Client: The target is an S-protein homolog from Rubus argutus: MSQLPNRVLFLALFIALWWAPAKVTSTEPTMRSGQEINPWRWKTHVVINNGLGEGLNLTAHCKSKDHDLGTQVIADGGNYEWSFTVNFIKTTLYFCGFNWQDGGGVFDMYRADRDFIRCMQCRWVAQKDGVHGFPQDSDVNDLLYKWEKSPN

My starting binder is a 66-residue miniprotein: MTEEEMKKEFKFFYKAFELFKKDPEKYKGSAGFKRFRSMALFFYLKYKDNEEFGEKIKEMFKVLFS

Predicted structure:
């Protein structure tokens, strides 16, 4: 009984399948129970990555109409992230003022009409040429905010 | 959420659907698109017979779930 290789193989496959696929496959948690599901309660995340390189800090001050997230200093290679539920009646908008050694600007990091369909984790990477925005499942940016003029 | 609030939300949601129609391949397969389809299903199940926006709901459902 304990020397049957099939039992070990099945357990290994079962564990691997449980581990690997279970964490990401569900984007519609449920119509199964017959209860009403309000997708507006699903969290949206915005991530700002500092990809400037050369040890350069990025200062970001992000806010919406109702929330001031304060000033953050994001180290080279670092991230800043926040989450919220989208409110289309108030037209959810988060904008950030950026400043670094050679550039800055004020840019919209989340606009509900633009971004709701694009991403639930909305990623931005600050680089020397500007702030690059990415749709959820792409490493190719679809948005770019060029820095405003130096030297500020 | 009241039905008047849902009507305002639907108008805004339909603008996002128009953006999808301009470039469907940009959005398909993403988690954001999957959430968008879930919301379209929600509107379909609750409001497809609404006199004001039911026809737009049915259009969206047909396009997004075809």
């Amino acid at each position: 009984m304990s020397q049957l290789p099939n039992r070990v193989l099945f357990l290994a496959l079962f564990i691997a399948l449980w581990w690997a696929p279970a964490k990401v496959t569900s984007t519609e948690p449920t119509m199964r129970s017959g209860q009403e599901i309000n997708p507006w309660r699903w969290k949206t995340h915005v991530v700002i990555n500092n990809g400037l390189g050369e040890g350069l800090n990025l200062t970001a001050h992000c806010k919406s109409k109702d929330h001031d997230l304060g000033t953050q200093v994001i180290a080279d290679g670092g991230n800043y992230e926040w989450s919220f539920t989208v409110n289309f009646i108030k037209t959810t908008l988060y904008f950030c003022g950026f400043n670094w050694q050679d550039g800055g600007g004020v840019f919209d990091m989340y606009r509900a009409d633009r971004d709701f369909i694009r991403c639930m984790q909305c990623r931005w990477v600050a680089q020397k040429d500007g702030v690059h925005g990415f749709p959820q499942d792409s490493d190719v940016n679809d948005l770019l905010y060029k820095w405003e003029k130096s030297p500020n | 959420m009241t039905e008047e609030e849902m009507k305002k939300e639907f108008k805004f949601f339909y603008k996002a659907f128009e953006l999808f129609k301009k470039d469907p391949e940009k959005y398909k397969g993403s988690a954001g698109f999957k959430r968008f389809r879930s919301m379209a299903l929600f509107f379909y199940l609750k409001y497809k017979d609404n006199e004001e926006f039911g026809e737009k709901i049915k259009e969206m459902f047909k396009v997004l779930f075809s």

Where is the site?

Consultant: It spans the target's Pro39 and Trp40, Phe88 and Ile89, the loop from Ala112 to Met120, and Gln136 and Asp142. All structures and outcomes here are model predictions, and experiments might disagree. Each candidate is compared with the incumbent, the best design so far, and replaces it only by ranking higher.

Client: The first candidate swaps the binder's Glu5 to Asp and Lys34 to Arg. What do the originals touch?

Consultant: That is unclear, since the starting binder has no settled placement. The candidate ranks about level. Asp5 rests against target Ile89 and Arg34 finds no lasting partner; both swaps conserve charge.

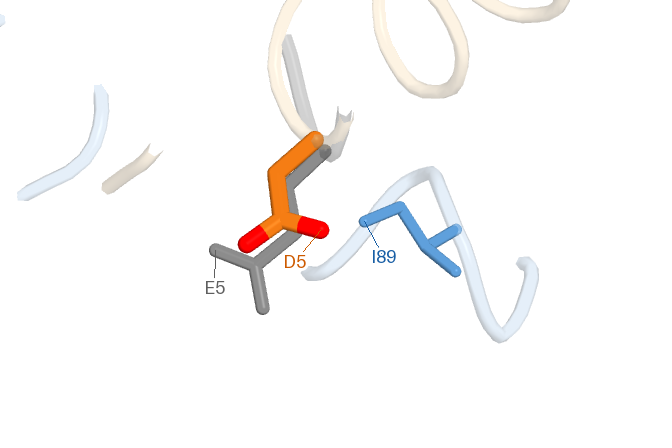
Glu5 to Asp beside Ile89, with the old side chain gray, the new one orange and target residues blue. Only one of the repeated predictions is pictured each time, with dashes for its possible hydrogen bonds; a bond that most other predictions lack is treated as absent in the text.

Client: What about Ala31 to Ser, in a binder loop, again without known contacts?

Consultant: It outperforms the start in silico and becomes the incumbent. Ser31 lies against target Met120 and hydrogen-bonds to its backbone, so the added hydroxyl probably helps fix the binder in place.

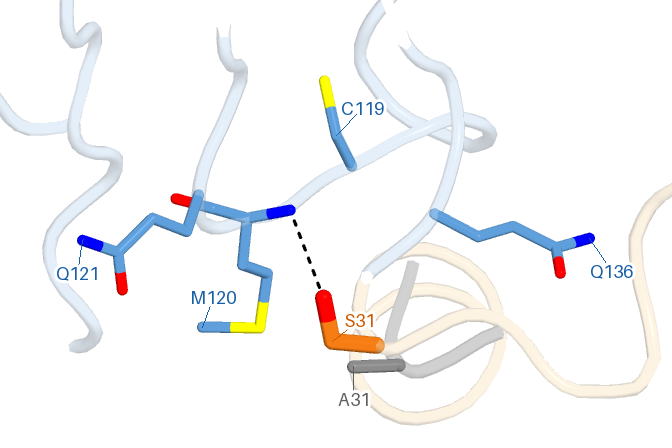
Ala31 to Ser, with target Met120 and Gln136.

Client: And Arg35 to Ser, in the third helix?

Consultant: Arg35 touches the target's Trp42, Phe116 and Met120, and hydrogen-bonds to Thr44 and the backbone of Phe116 and Cys119. Predicted affinity is far lower with serine, and no reliable placement emerges. Serine is presumably too short to span those partners.

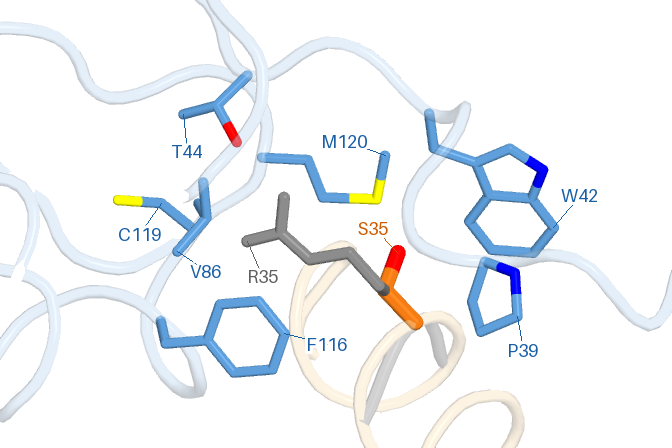
Arg35 to Ser, with target Thr44, Phe116 and Cys119.

Client: Suppose Arg35 goes to Leu, with Phe42 to His?

Consultant: Arg35 holds that same network, while binder Phe42 leans on target Pro39 and Trp40. The calculation strongly disfavors the pair, leaving the pose uncertain. Leucine's side chain cannot hydrogen-bond and histidine is more polar than phenylalanine, so either could contribute.

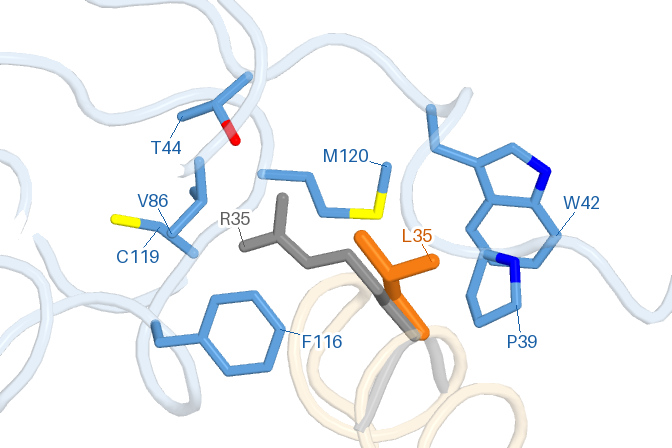
Arg35 to Leu, with target Trp42, Thr44 and Phe116.

Client: How about Arg35 to Lys alone, offering those partners the same charge?

Consultant: It ranks lower, though less drastically, and also lacks a dependable pose. Charge alone seems insufficient: arginine's flat guanidinium group can donate hydrogen bonds over a wider span than lysine's amine.

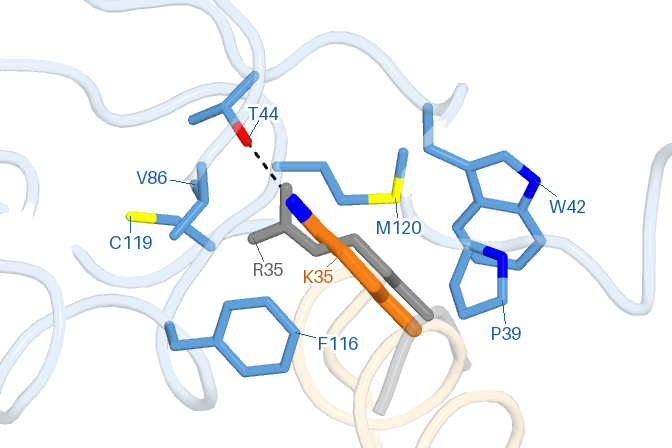
Arg35 to Lys, with target Thr44, Cys119 and Met120.

Client: What of Phe12 to Leu, Tyr44 to Arg and Phe61 to Ile together?

Consultant: Phe12, in the first helix, meets target Thr91, Ala112 and Asp113; the others make no stable contact. Predicted affinity is essentially unchanged. The binder shifts, placing Leu12 against target Phe88, Ala112 and Phe116, so gained and lost contacts may balance.

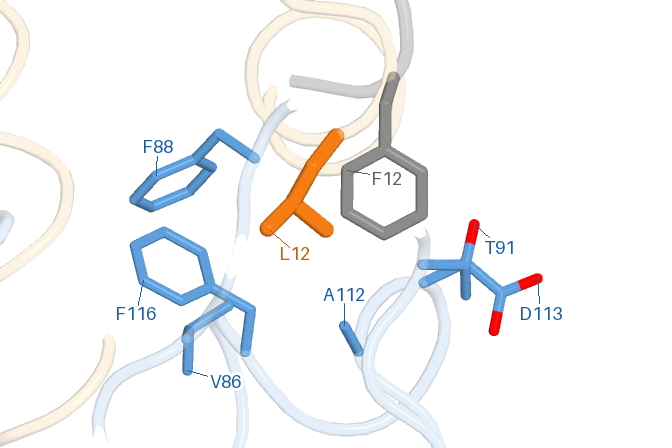
Phe12 to Leu, with target Phe88, Ala112 and Phe116.

Client: And Glu9 to Trp with Lys26 to Glu?

Consultant: Glu9 sits against target Phe88 and Ile89. Lys26, in the second helix, forms a salt bridge with target Asp142 and a backbone hydrogen bond to Gln136. This candidate underperforms in silico, with no clear placement. Glu26 may repel Asp142, or tryptophan may crowd its neighbors.

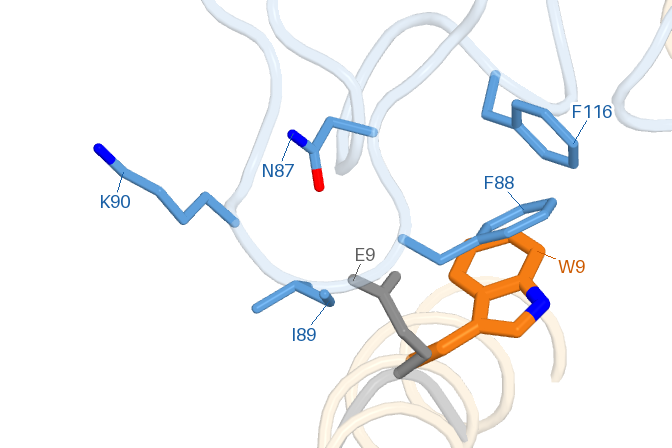
Glu9 to Trp, with target Phe88 and Ile89.

Client: What happens with Met39 to Leu?

Consultant: Binder Met39 nestles against target Pro39, Phe88 and Phe116. The calculation favors the swap, which carries forward. Leu39 meets Pro39, Trp40 and Phe116, and binder Ser30 gains a hydrogen bond to the backbone of target Arg118. A branched, less flexible side chain may fit these rings better.

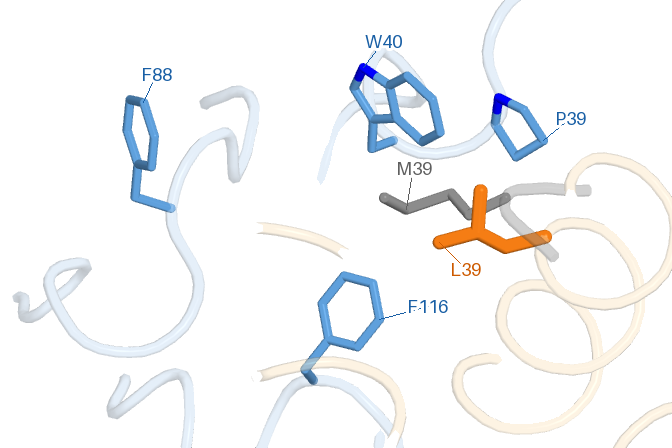
Met39 to Leu, with target Pro39, Trp40, Phe88 and Phe116.

Client: And Arg35 to Thr on that incumbent?

Consultant: Arg35 still links to target Thr44, Phe116 and Cys119. Threonine ranks far lower and leaves the pose unresolved. Like serine, it has a hydroxyl but probably lacks the reach.

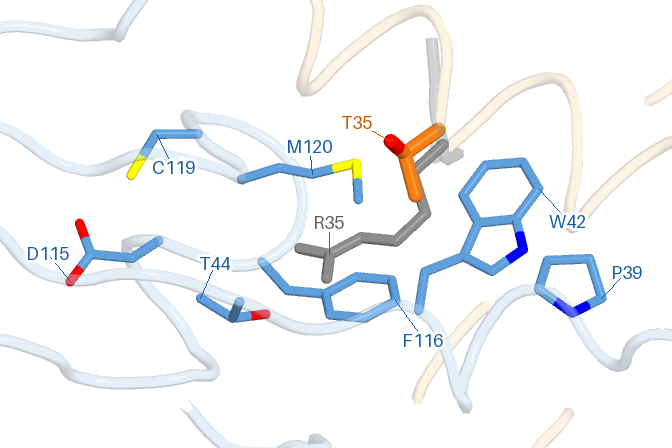
Arg35 to Thr, with target Thr44, Phe116 and Cys119.

Client: How does Lys48 to Asn fare?

Consultant: This loop lysine only grazes target Glu28. The calculation is indifferent, so the incumbent stays. Asn48 has no consistent partner, suggesting the original contact matters little.

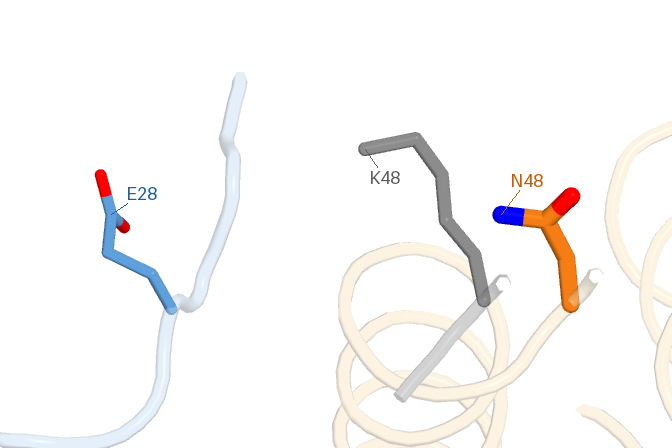
Lys48 to Asn, with target Glu28.

Client: Take Glu9 to Gly, Lys26 to Tyr and Lys34 to Pro.

Consultant: In this incumbent, Glu9 merely brushes the target around Phe88, and neither lysine holds a contact. Predicted affinity is higher, and all three carry forward. Tyr26 lies against target Asp142 and hydrogen-bonds to it, while Gly9 and Pro34 hardly touch the target. The tyrosine is a plausible cause, but it is not isolated.

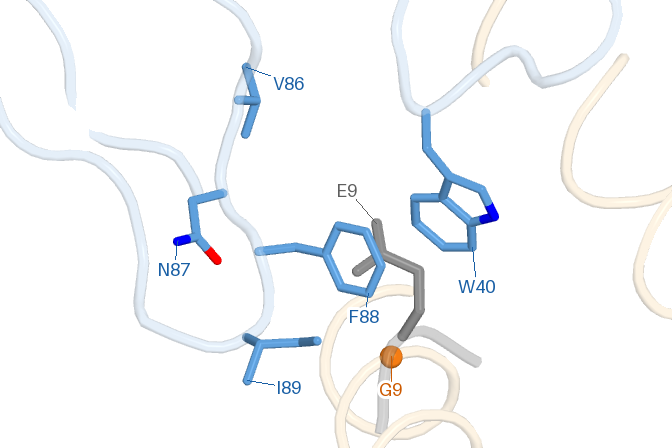
Glu9 to Gly, with target Trp40, Phe88 and Ile89.

Client: What about Gly29 to Lys with Ser30 to Ala?

Consultant: Gly29 has no regular partner; Ser30 touches target Arg118 and hydrogen-bonds to the backbone there and at Ile117. The pair ranks higher and takes over. Ala30 packs against both residues, Lys29 skims target Gln136, and binder Phe33 and Phe36 gain contact with Ile117 and Phe116, respectively. Better nonpolar packing may outweigh the lost bonds.

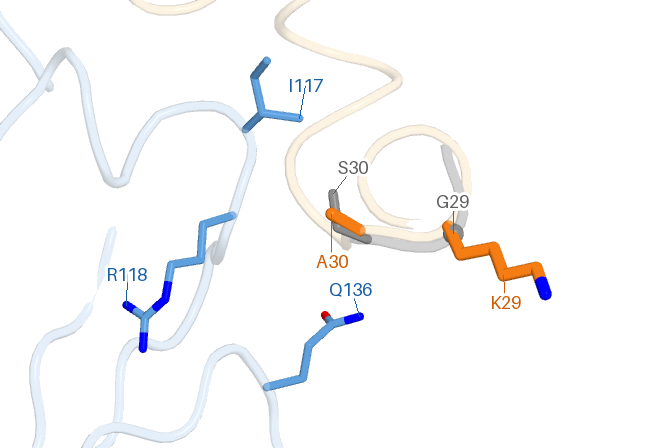
Ser30 to Ala and Gly29 to Lys, with target Ile117, Arg118 and Gln136.

Client: And Ala16 to Asn with Arg37 to Leu?

Consultant: Ala16 lightly touches target Asp113 and Ile117, while Arg37 engages nothing steadily. The candidate outperforms the incumbent in silico and replaces it. Asn16 reaches target Phe116 and Ile117, and binder Phe12 regains Phe116. Asparagine may fill a gap, although Leu37, still without a partner, could help indirectly.

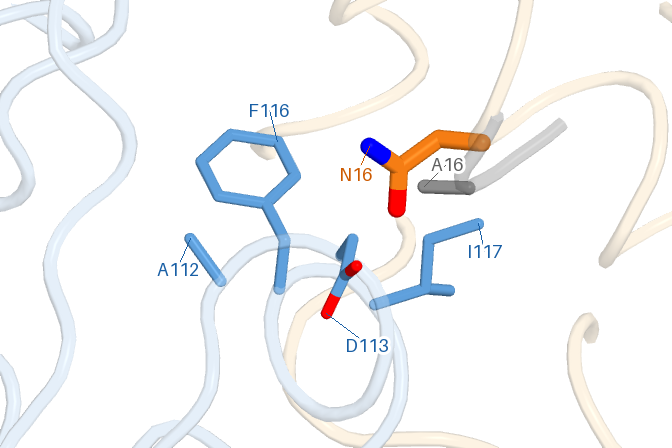
Ala16 to Asn, with target Asp113, Phe116 and Ile117.

Client: Consider Ala30 to Tyr with Gly32 to Phe.

Consultant: Ala30 rests on target Ile117 and Arg118, and Gly32 makes a backbone-to-backbone hydrogen bond with Ile117. The pair is heavily disfavored by the calculation. Tyr30 moves to target Pro135 and Ser138, while Phe32 meets Arg118 through Met120 and Gln136. The bonds from Gly32 to Ile117 and Ser31 to Met120 disappear, suggesting that bulk pries the backbones apart.

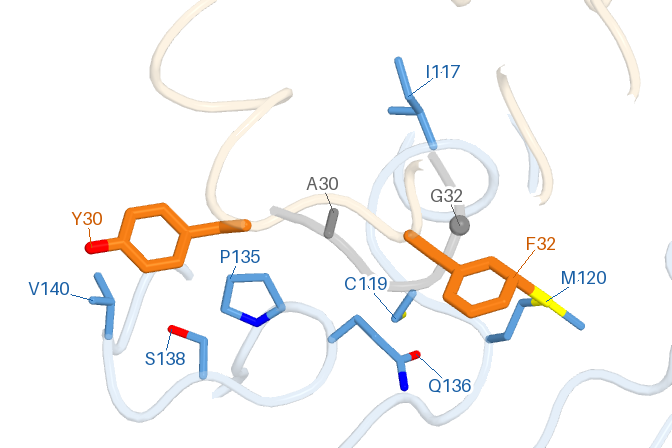
Gly32 to Phe and Ala30 to Tyr, with target Ile117, Met120 and Pro135.

Client: What about Gly9 back to Glu, plus Lys28 to Arg?

Consultant: Gly9 just grazes target Phe88, and Lys28 has no fixed partner. Predicted affinity is higher, so both are kept. Neither new residue makes much contact, though binder Arg35 and Ser38 now reach target Trp40. The contacts offer no clear explanation; glutamate may steady the helix better than glycine.

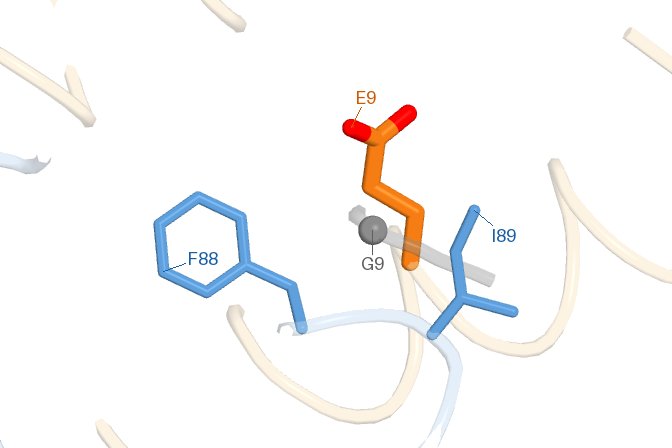
Gly9 to Glu, with target Phe88 and Ile89.

Client: And Glu5 to Pro with Ala30 to Asn?

Consultant: Glu5 leans on target Ile89, and Ala30 on Ile117 and Arg118. This candidate underperforms badly in silico. Pro5 only brushes Phe88, Asn30 keeps just Arg118, and binder Met1 loses Ile89. Proline may disturb the first helix, or asparagine may be too large for its spot.

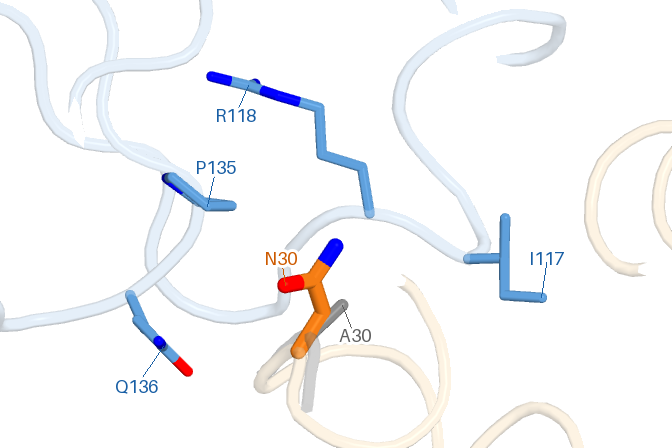
Ala30 to Asn, with target Ile117 and Arg118.

Client: How about Arg35 to Ile with Phe42 to Trp?

Consultant: Arg35 retains its hydrogen bonds and touches target Pro39, Trp40, Phe116 and Met120; binder Phe42 rests on Trp40. Predicted affinity is much lower, with no trustworthy pose. Losing arginine's network is the likely cause, given the single swaps there, though tryptophan may contribute.

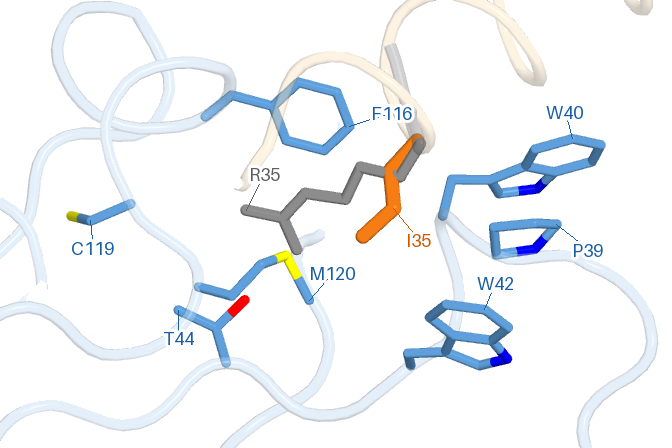
Arg35 to Ile, with target Thr44, Phe116 and Met120.

Client: And Glu9 to Lys, Leu19 to Val and Phe42 to Leu?

Consultant: Glu9 skims target Phe88 and Ile89, Leu19 touches Arg114, and Phe42 meets Trp40. The trio ranks lower. Lys9 and Val19 make only glancing contacts, Leu42 holds none, and binder Arg35 loses its bond to target Cys119. The smaller side chains at 19 and 42 may leave gaps, but the effects cannot be separated.

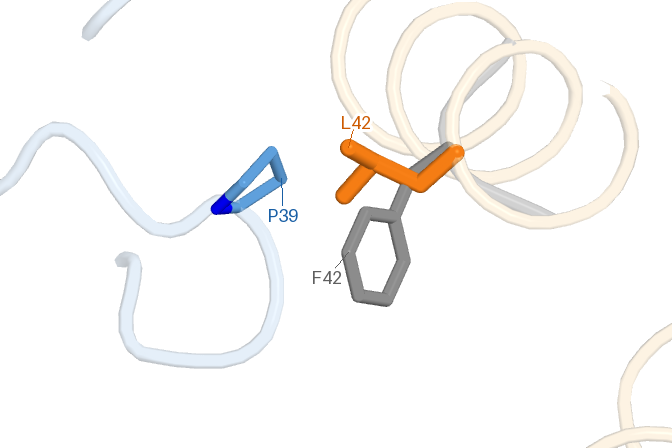
Phe42 to Leu, with target Pro39.

Client: Which design is best overall?

Consultant: The incumbent that restores Glu9 and adds Arg28. It ranks far above the start, and its interface is confidently predicted: MTEEEMKKEFKFFYKNFELFKKDPEYYRKASGFPRFLSLALFFYLKYKDNEEFGEKIKEMFKVLFS

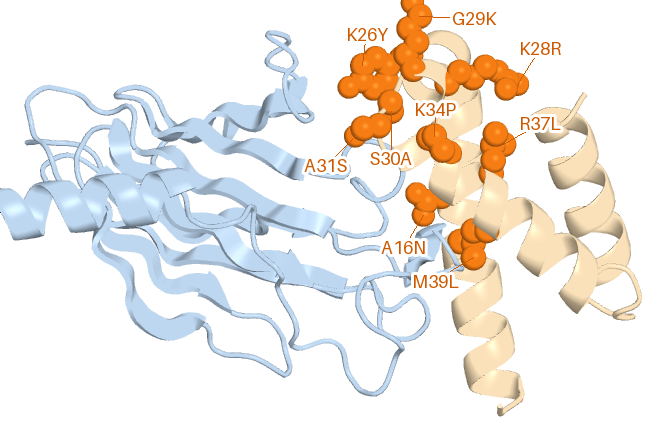
The final complex, with the target pale blue, the binder pale orange and side chains that differ from the start as orange spheres.

Client: So what does this target want from a binder?

Consultant: The predictions favor arginine at binder position 35, hydrogen-bonding to target Thr44 and the backbone of Phe116 and Cys119. Nearby they favor small residues: Ala30 against target Ile117 and Arg118, Ser31 bonding to Met120 and Gln136, and Gly32 pairing with the Ile117 backbone.

Binder Phe12, Phe33, Phe36, Leu39, Phe42 and Phe43 supply nonpolar cover for target Trp40, Phe88, Phe116 and Ile117, with leucine preferred over methionine at 39. At the edges, binder Tyr26 hydrogen-bonds to target Asp142 and Lys15 pairs with Asp113.

The calculations argue against any tested replacement of Arg35. More tentatively, since these swaps come in combinations, they discourage bulk at 30 and 32, negative charge at 26, proline at 5 and smaller side chains at 19 and 42.